User: The target is a nuclear transport factor 2 family protein from Phenylobacterium sp., possibly a single domain: MPSQDDTRLTLERYAAAWLKGDLPTLSALYADDIVFTYLGQHGLAGRHEGKPRALAALAEFTRRTGRRLKAVTDVMAGPNLGALVVREAMGPDAVEVTRVLVYTVRGGLMRTCTIYDEDPALIDRLVGDKPL

The starting antibody Fv is: VH: QVQLQQSDAELVKPGASVKISCKASGYTFTNDYAHWAKQKPEQGLEWIGYILLYDGSTKYNEKFKGKATLTADKSSSTAYMQLNSLTSEDSAVYFCKRDLIDHWGQGTTLTVSS VL: DIQMTQSPASLSVSVGETVTITCRASENIMFELAWYQQKQGKSPQLLVYAIGILADGVPSRFSGSGSGTQYSLKINSLQSEDFGSYYCQHDNGFRWTFGGGTRLEIK

Predicted complex (target, then binder):
């Protein structure tokens, strides 16, 4: 069982790296066998298993949505899960939305990530129907 | 294989208008953005704007508002750029890039001869 | 509006040398940095996207790096086919800004 302190510290490192745009540090915090899951009805929806595929999905999501992190509004660490609550600007009009990223963390590395979107219809429109 | 084909080179007089096309074959997606860029001889690339073929929505670089008008025909997977009130400053190669296609169009050379 | 400042404007080098081209963004652009190669009379070709991810078919002698406002494209062991122009690009899917370009010439 990961400790709440270990989970919190790992998420705080991730959030700080994300705010700085520090891709090497973000990548280093992912476990090699990470499973990254997008919810929704778009071409990138579903499970992306393994670090190379997870990073490719993240890069393509970013390119299609033009997303920009505006704030990390909360870092949560519970007995089994951790979460980041964030504000991101999306699309050509920079519409701000809340996203919740729910993680499992073990040994200072992120093992799973599932992403919950405030406005799934907006995300579906921006990402479109082309699969990875 | 997905291909991008732009219309042929144009030689036009100052004050005229021209319409350049960019046709994709083999694929369409709901997020099919067509971007346009300008490159004057021996110079760098400038982004003009895009059109989303799905719904016709556009965004322009402020420098090209009034100069360029982007349209599309979704059924033929063709994007168009019209350039108005041409001057010698508009002489350039114009490239089309469909966002989800790996390569750019071949370019369309526009020469505005006074 | 984001500005991309690219340097050097030109560089004369020999086959086998290592080259670094830099690009500075006027503000933090996060992960939305790409690099293109353009040969004389041809369309641009994508080399790198998302700062450091190589496009399909791009040789491993190319690498991208950077964060925040400072980015680099590195070419190790330069080959004869690498001469041409290079551009950085901020690309967030719906707005593009190009750097001024770097002309890479054979010495």
């Amino acid at each position: 069982m990961p400790s709440q302190d270990d989970t919190r510290l790992t998420l705080e490192r991730y959030a700080a790296a994300w705010l700085k745009g520090d891709l090497p540090t973000l990548s280093a915090l992912y476990a090699d066998d990470i499973v990254f899951t997008y919810l929704g009805q778009h071409g990138l929806a579903g499970r992306h298993e393994g670090k190379p595929r997870a990073l490719a999905a993240l890069a393509e999501f970013t390119r299609r949505t033009g997303r920009r992190l505006k704030a990390v509004t909360d870092v949560m660490a519970g007995p089994n899960l951790g979460a980041l609550v964030v504000r991101e600007a999306m699309g050509p009009d920079a519409v701000e939305v809340t996203r919740v990223l729910v993680y499992t963390v073990r040994g200072g590395l992120m093992r799973t990530c599932t992403i919950y979107d405030e406005d799934p219809a907006l995300i579906d429109r921006l990402v479109g129907d082309k699969p990875l | 294989q997905v291909q991008l084909q732009q219309s042929d080179a144009e030689l036009v007089k100052p004050g005229a208008s021209v319409k350049i096309s960019c046709k994709a074959s083999g694929y369409t997606f709901t997020n099919d953005y067509a971007h346009w860029a300008k490159q004057k001889p021996e110079q760098g690339l400038e982004w003009i704007g895009y059109i989303l073929l799905y719904d016709g929505s556009t965004k322009y670089n402020e420098k090209f508002k009034g100069k360029a008008t982007l349209t599309a025909d979704k059924s033929s997977s063709t994007a168009y750029m019209q350039l108005n009130s041409l001057t010698s400053e508009d002489s350039a190669v114009y490239f089309c890039k469909r966002d989800l296609i790996d390569h750019w169009g071949q370019g369309t050379t526009l020469t505005v001869s006074s | 509006d984001i500005q991309m400042t690219q340097s050097p404007a030109s560089l004369s080098v020999s086959v086998g040398e290592t080259v670094t081209i830099t690009c500075r963004a006027s503000e933090n652009i996060m992960f939305e940095l790409a690099w293109y190669q353009q040969k004389q009379g041809k369309s641009p070709q994508l080399l790198v996207y998302a700062i450091g991810i190589l496009a399909d078919g791009v040789p491993s002698r190319f690498s991208g790096s950077g964060s925040g406002t400072q980015y680099s494209l590195k070419i190790n062991s330069l080959q004869s086919e690498d001469f041409g122009s290079y551009y950085c690009q901020h690309d967030n899917g719906f707005r593009w800004t190009f750097g001024g370009g770097t002309r890479l010439e054979i010495k």

Where do they meet?

Advisor: The site spans a hydrophobic patch around Leu23, an arginine-rich stretch from Arg63 to Arg68, the Gly91–Pro92 loop and the tail around Asp129. Antibody residues are marked VH or VL, and all others are the target's. Numbering runs sequentially along each chain. The structures and binding changes are all computed, not measured.

User: If VL Asn28Gln were the only difference from the start, would binding remain the same?

Advisor: No, it is predicted to increase greatly. In CDR-L1, the asparagine only grazes Lys20 and Gly21. Glutamine packs against Lys20 and hydrogen-bonds to the Leu19 and Lys20 backbone, probably thanks to its extra reach. Although VL Glu32 loses its salt bridge to Arg68, this variant becomes the incumbent, the best design so far.

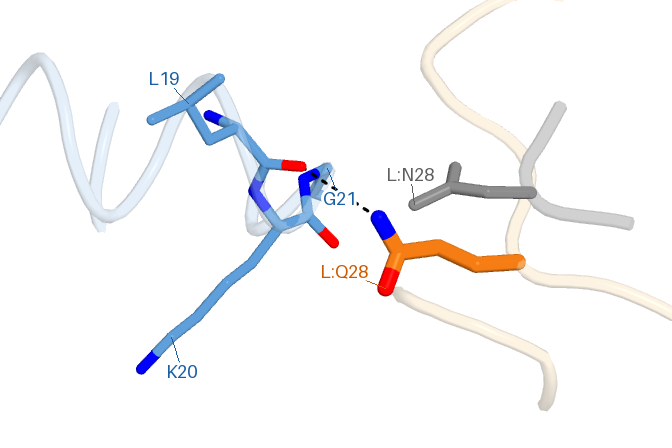
VL Asn28Gln beside Leu19, Lys20 and Gly21, with the old side chain gray, the new one orange and target residues blue. In every panel, a dashed line is a polar contact in that particular model; the text goes by what most predictions agree on, which may be fewer bonds.

User: Assume VH Ile101Tyr, VL Gln28Asn and VL Met30Phe are introduced. Is binding predicted to drop?

Advisor: Yes, sharply. The pose shifts, and VH Tyr101 gains contact with Lys130. However, VL Asn28 bonds only to the Gly21 backbone, and VL Phe30 loses methionine's contact with Trp18. Undoing the helpful glutamine plausibly contributes.

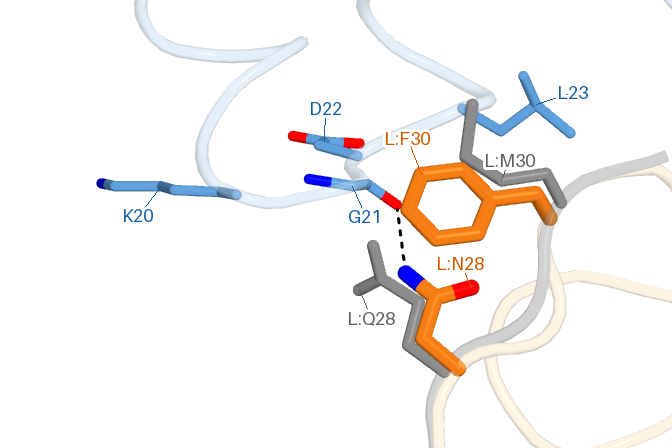
VL Gln28Asn and Met30Phe near Lys20, Gly21 and Leu23, with the old binder laid onto the new pose.

User: Does combining VH Phe29Tyr, VL Phe31Leu and VL Phe94Pro sacrifice binding strength?

Advisor: Yes, predicted strength falls steeply, and no reliable complex emerges. In the incumbent, VH Phe29 rests on Asp129 and Lys130, VL Phe31 on Leu23 and Leu26, and VL Phe94 on Thr65, Gly91 and Pro92. With all these rings altered together, none can be singled out.

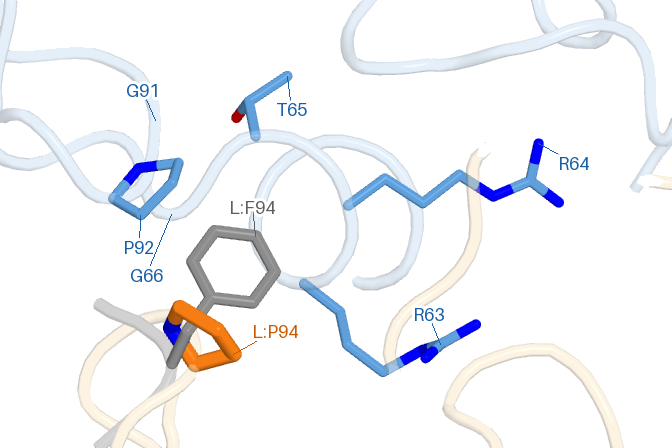
VL Phe94Pro laid onto the incumbent's pose, near Thr65, Gly91 and Pro92.

User: With VH Phe29Ile as the only difference, would binding stay the same?

Advisor: No, the model has it decreasing greatly. Isoleucine in CDR-H1 makes no lasting contact, and neighboring VH Asn31 trades its backbone partner Val127 for Arg125. A shorter, branched side chain apparently cannot replace the flat ring against Asp129 and Lys130.

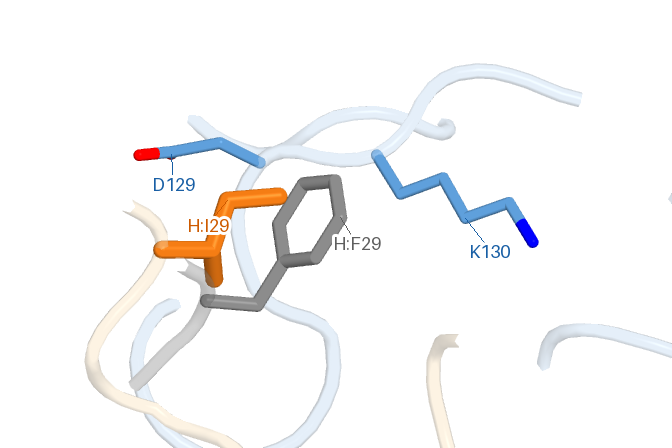
VH Phe29Ile beside Asp129 and Lys130.

User: Suppose VL Phe94Tyr goes in. Is a drop predicted?

Advisor: Yes, a large one, with no dependable pose. Tyrosine adds only a hydroxyl to the CDR-L3 ring lying on Thr65, Gly91 and Pro92. That polar group may be awkward to accommodate, but without a trustworthy structure the cause is uncertain.

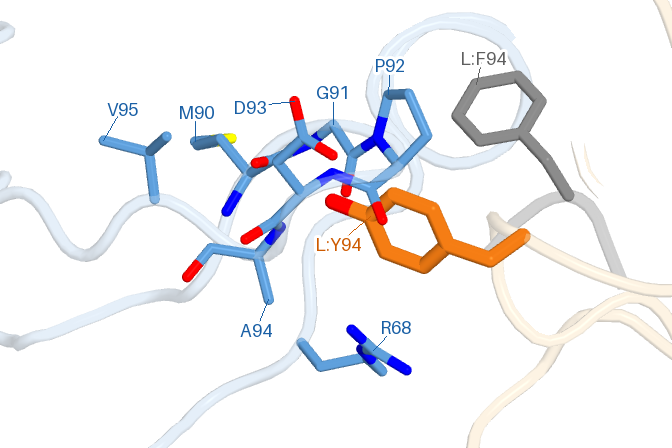
VL Phe94Tyr laid onto the incumbent's pose, near Gly91 and Pro92.

User: Does pairing VH Phe29Tyr with VL Phe94Trp cost binding strength?

Advisor: Yes, the predicted loss is large, and again the placement is unreliable. Both swaps enlarge rings that already pack on the target, so aromatic character alone seems insufficient, though either swap could be responsible.

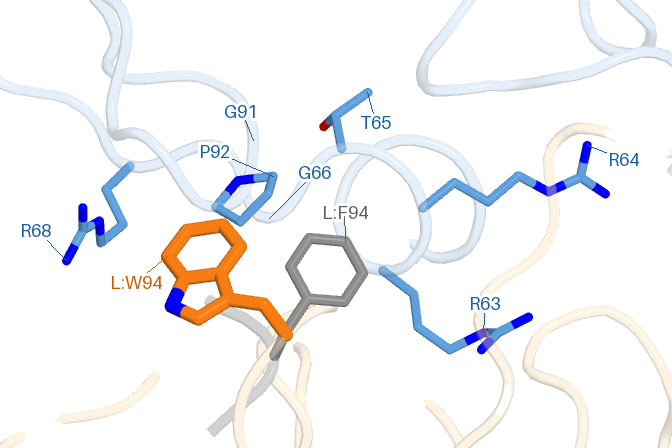
VL Phe94Trp near Thr65, Gly66, Gly91 and Pro92.

User: If VL Met30Gln and VL Glu32Asn were the only differences, would binding remain the same?

Advisor: No, it is expected to increase. VL Met30 packs on Trp18 and Gly21, whereas glutamine lies against Leu19 and Leu69 and hydrogen-bonds to their backbones, which methionine's side chain is poorly equipped to do. VL Asn32 only brushes Thr62, where the glutamate packs, while VL Tyr49 and VL Ala50 now meet Ala59. The swaps share the credit, and both enter the incumbent.

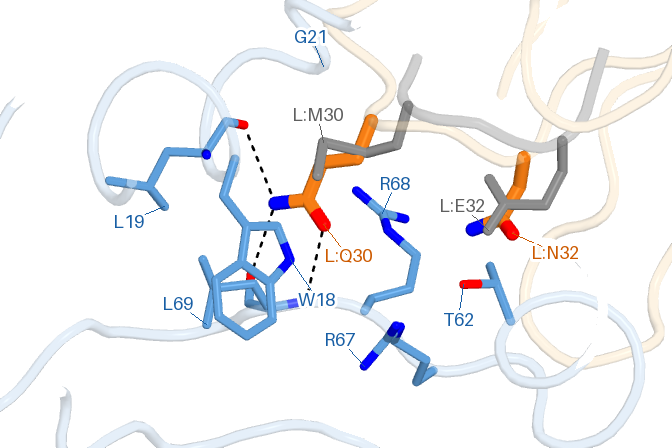
VL Met30Gln and Glu32Asn among Trp18, Leu19, Thr62 and Leu69.

User: Assume VL Gln30Phe is introduced. Is binding predicted to drop?

Advisor: Yes, it is predicted to drop. The ring rests on Gly21 and gives up the bonds to Leu19 and Leu69. This suggests the position gains more from an amide that reaches backbone than from hydrophobic bulk.

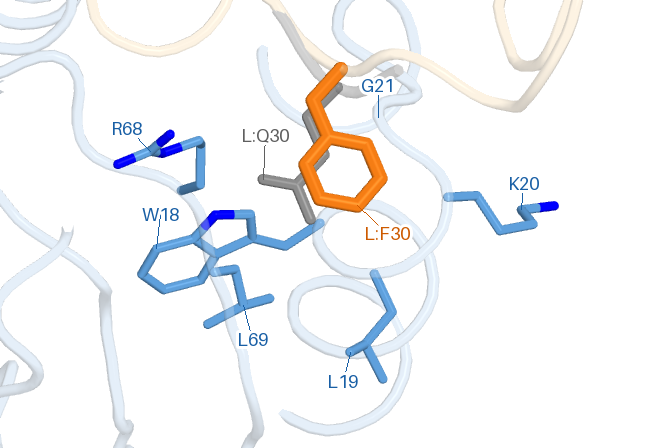
VL Gln30Phe near Leu19, Gly21 and Leu69.

User: Do VL Asn92Ala, VL Gly93Ala and VL Arg95Gln together sacrifice strength?

Advisor: No, modelled strength improves, and this variant becomes the incumbent. VL Ala92 gives up asparagine's hydrogen bond to Arg68, but VL Ala93 forms a backbone-to-backbone bond with Arg63, perhaps because alanine restrains the loop more than glycine. VL position 95 has no stable contact before or after. Elsewhere, VH Thr30 gains hydrogen bonding to Asp129, and VH Phe29 reaches Pro131. The swaps' individual shares are unknown.

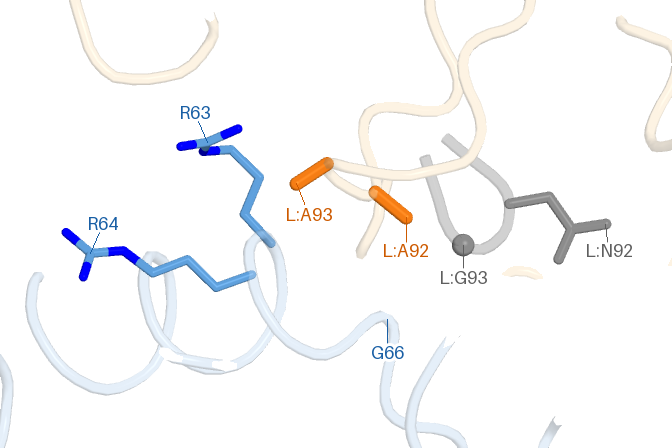
VL Gly93Ala and Asn92Ala near Arg63 and Gly66, with the old binder laid onto the new pose.

User: Would binding be unchanged with VH Leu100Tyr and VL Phe94Tyr?

Advisor: No, it is predicted to decrease. VH Tyr100 packs on Lys130 as leucine does. VL Tyr94 holds its place this time and adds a hydrogen bond to the Gly91 backbone. Apart from VL Ser67 leaving Gly21, the contacts offer little explanation.

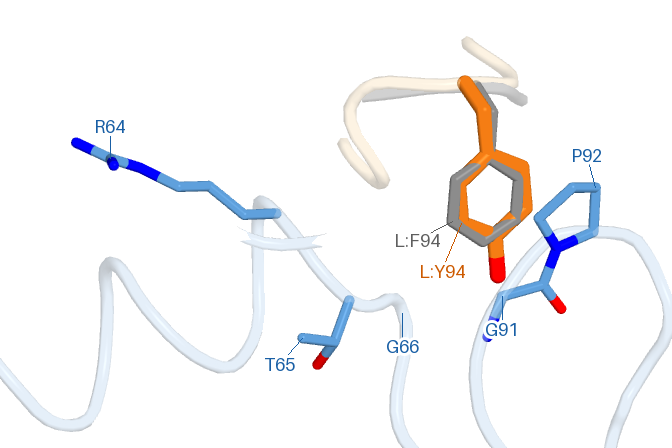
VL Phe94Tyr beside Thr65, Gly66, Gly91 and Pro92.

User: Take VL Phe31Ile. Is binding expected to fall?

Advisor: Yes, a fall is expected. Phenylalanine covers Gly21, Leu23 and Leu26, while isoleucine keeps only Leu23 of these and turns toward Ala59 and Thr62. VL Gln30 also loses Leu69, and VL Asn32 loses Arg68. The ring seems both to fill the hydrophobic patch and to position its neighbors.

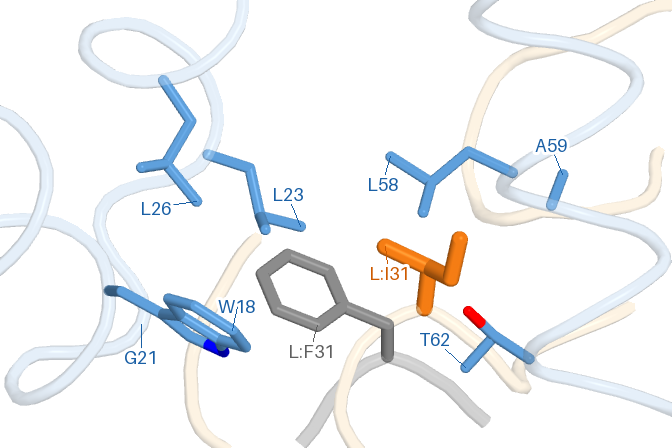
VL Phe31Ile among Leu23, Leu26, Ala59 and Thr62.

User: Does VL Ile29Leu with VL Asp91Gly sacrifice binding strength?

Advisor: Yes, a great deal in the prediction. VL Ile29 scarcely meets Arg68, and leucine makes no consistent contact. VL Asp91 packs against Arg63, which glycine hardly reaches, and VL Asn32 loses its bond to Arg68. Removing an acid beside arginine could hurt, as could altering the loops' shapes.

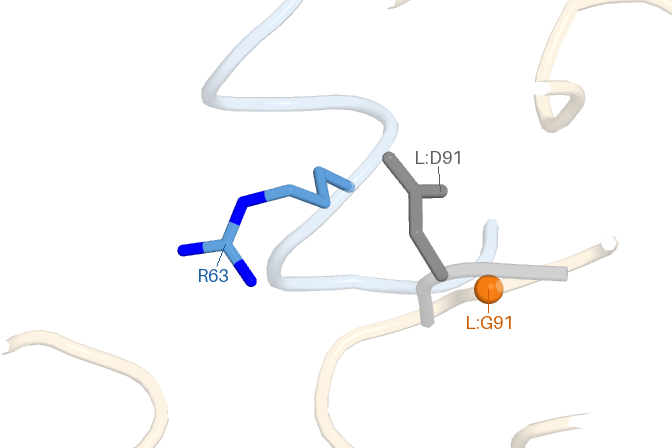
VL Asp91Gly beside Arg63.

User: If VH Asp99Phe and VL Ile29Leu were the only differences, would binding hold level?

Advisor: No, computed binding decreases. In CDR-H3, aspartate's salt bridge to Arg63 gives way to a ring packed on Arg63 and Arg64, while VL Leu29 remains marginal. Packing may be a poor substitute for charge pairing, but the leucine, shared with the previous variant, could also be costly.

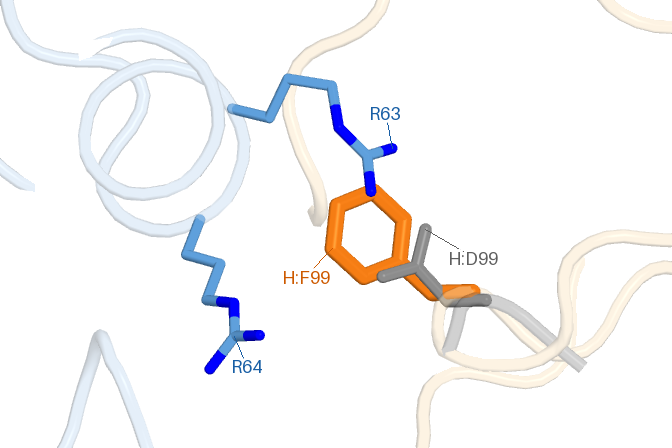
VH Asp99Phe beside Arg63 and Arg64.

User: Assume VL Gln30His, VL Phe31Glu and VL Phe94Leu are introduced. Is a drop predicted?

Advisor: Yes, a severe one, leaving no credible pose. The swaps replace the amide bonded to Leu69, put a charge against the leucine patch and remove the ring on Gly91 and Pro92. Any of these might contribute.

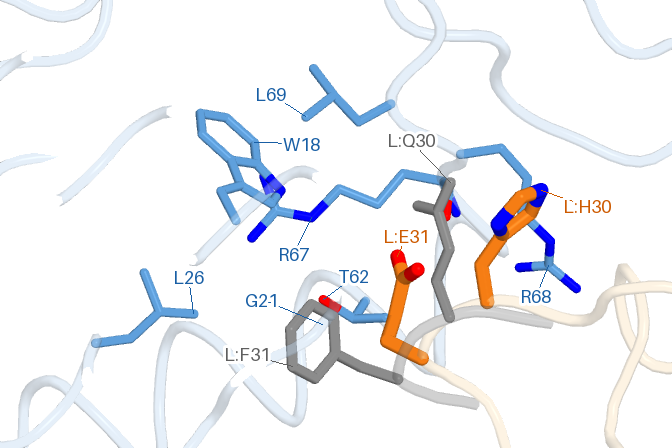
VL Phe31Glu and Gln30His laid onto the incumbent's pose, near Trp18, Leu26 and Leu69.

User: Do VH Phe29Tyr, VL Ala93Gly and VL Phe94Tyr give up strength?

Advisor: Yes, predicted strength declines. VH Tyr29 keeps phenylalanine's contacts, but VL Gly93 loses the backbone bond to Arg63, and VL Tyr94 slips off Thr65. The salt bridge from VH Asp99 also goes. A looser hold on Arg63 is a plausible cause, though no swap is isolated.

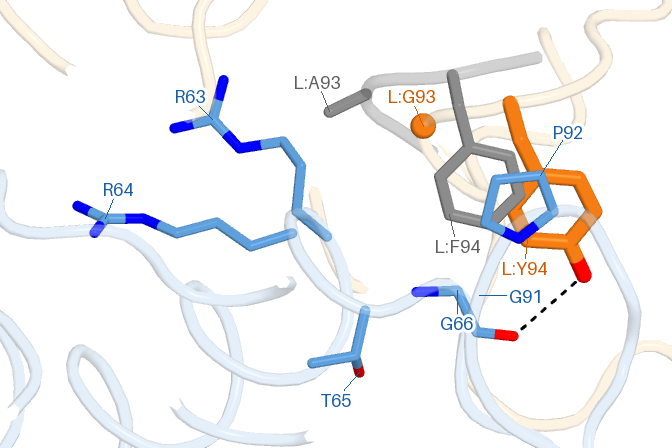
VL Phe94Tyr and Ala93Gly near Arg63, Thr65, Gly91 and Pro92.

User: With only VH Phe29Leu changed, would binding remain the same?

Advisor: No, it is predicted to decrease. Leucine loses Asp129, Lys130 and Pro131, and VH Thr30 lets go of Asp129, despite new VH contacts at Pro92. As with isoleucine, an aliphatic side chain seems unable to hold the tail.

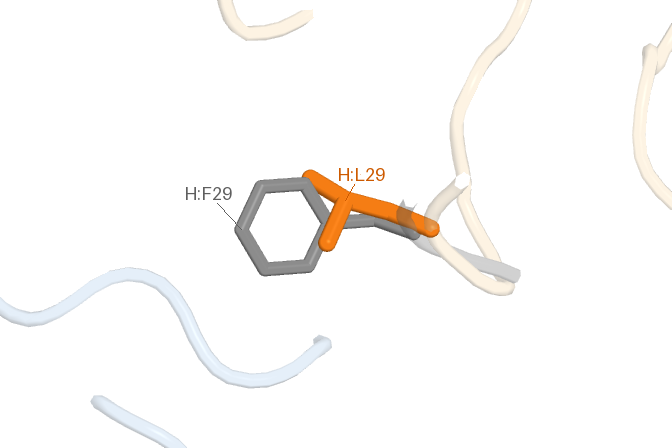
VH Phe29Leu, with the old binder laid onto the new pose and no target residue close enough to draw.

User: Suppose VL Gln28Asn, VL Gln30Phe and VL Asn32Ala go in. Is binding predicted to drop?

Advisor: Yes, the prediction is weaker binding. VL Phe30 reaches Trp18, Leu23, Leu26 and Thr62, but VL Phe31 loses Gly21 and Leu26, so the rings may compete. Hydrogen bonds disappear from VL position 28 to Arg68, from 30 to Leu69, and from 32 to Thr62 and Arg68. The new packing apparently fails to compensate.

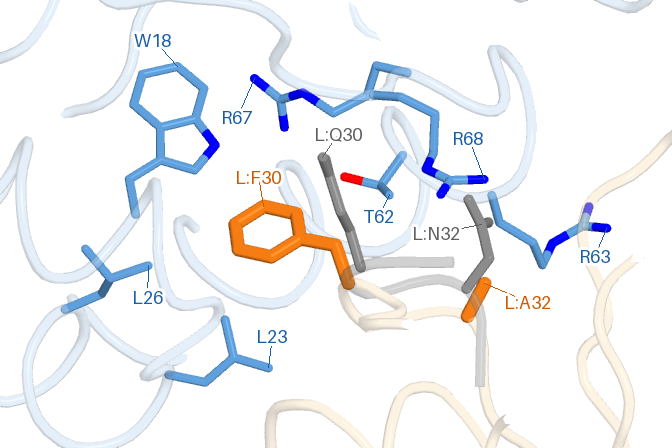
VL Gln30Phe and Asn32Ala among Trp18, Leu23, Thr62 and Arg68.

User: Which design comes out best?

Advisor: The incumbent carrying VL Asn28Gln, Met30Gln, Glu32Asn, Asn92Ala, Gly93Ala and Arg95Gln. It has a confidently modelled interface and is predicted to bind far better than the start: VH: QVQLQQSDAELVKPGASVKISCKASGYTFTNDYAHWAKQKPEQGLEWIGYILLYDGSTKYNEKFKGKATLTADKSSSTAYMQLNSLTSEDSAVYFCKRDLIDHWGQGTTLTVSS VL: DIQMTQSPASLSVSVGETVTITCRASEQIQFNLAWYQQKQGKSPQLLVYAIGILADGVPSRFSGSGSGTQYSLKINSLQSEDFGSYYCQHDAAFQWTFGGGTRLEIK

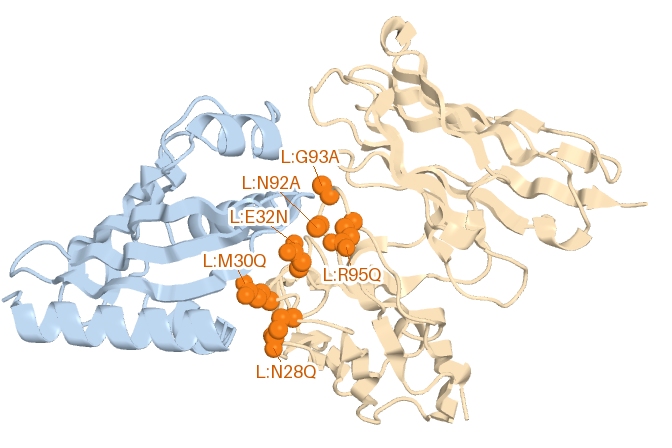
The final complex, with the target pale blue, the binder pale orange and side chains that differ from the start as orange spheres.

User: What does this target want from a binder?

Advisor: The predictions favor phenylalanine at VH 29 against the Asp129–Pro131 tail, at VL 31 on Leu23 and Leu26, and at VL 94 across Thr65, Gly66, Gly91 and Pro92.

Around those rings they favor polar partners. Glutamine suits VL 28 and 30, although their contacts shift as the design changes. In the final model, VL Gln28's backbone bonds to Arg68, VL Gln30 bonds to the Leu69 backbone, VL Asn32 engages Thr62 and Arg68, and VH Thr30 and VH Asn31 bond to the tail. Arg63 is held by VH Asp99, VL Asp91 and the backbone of VL Ala93, though support for keeping those rests on combined swaps.

The predictions argue against aliphatic replacements at VH 29 or VL 31, tyrosine at VL 94, phenylalanine at VL 30 and, less certainly, removing the acids beside Arg63. An added contact is no guarantee of better predicted binding, especially when neighboring residues lose theirs.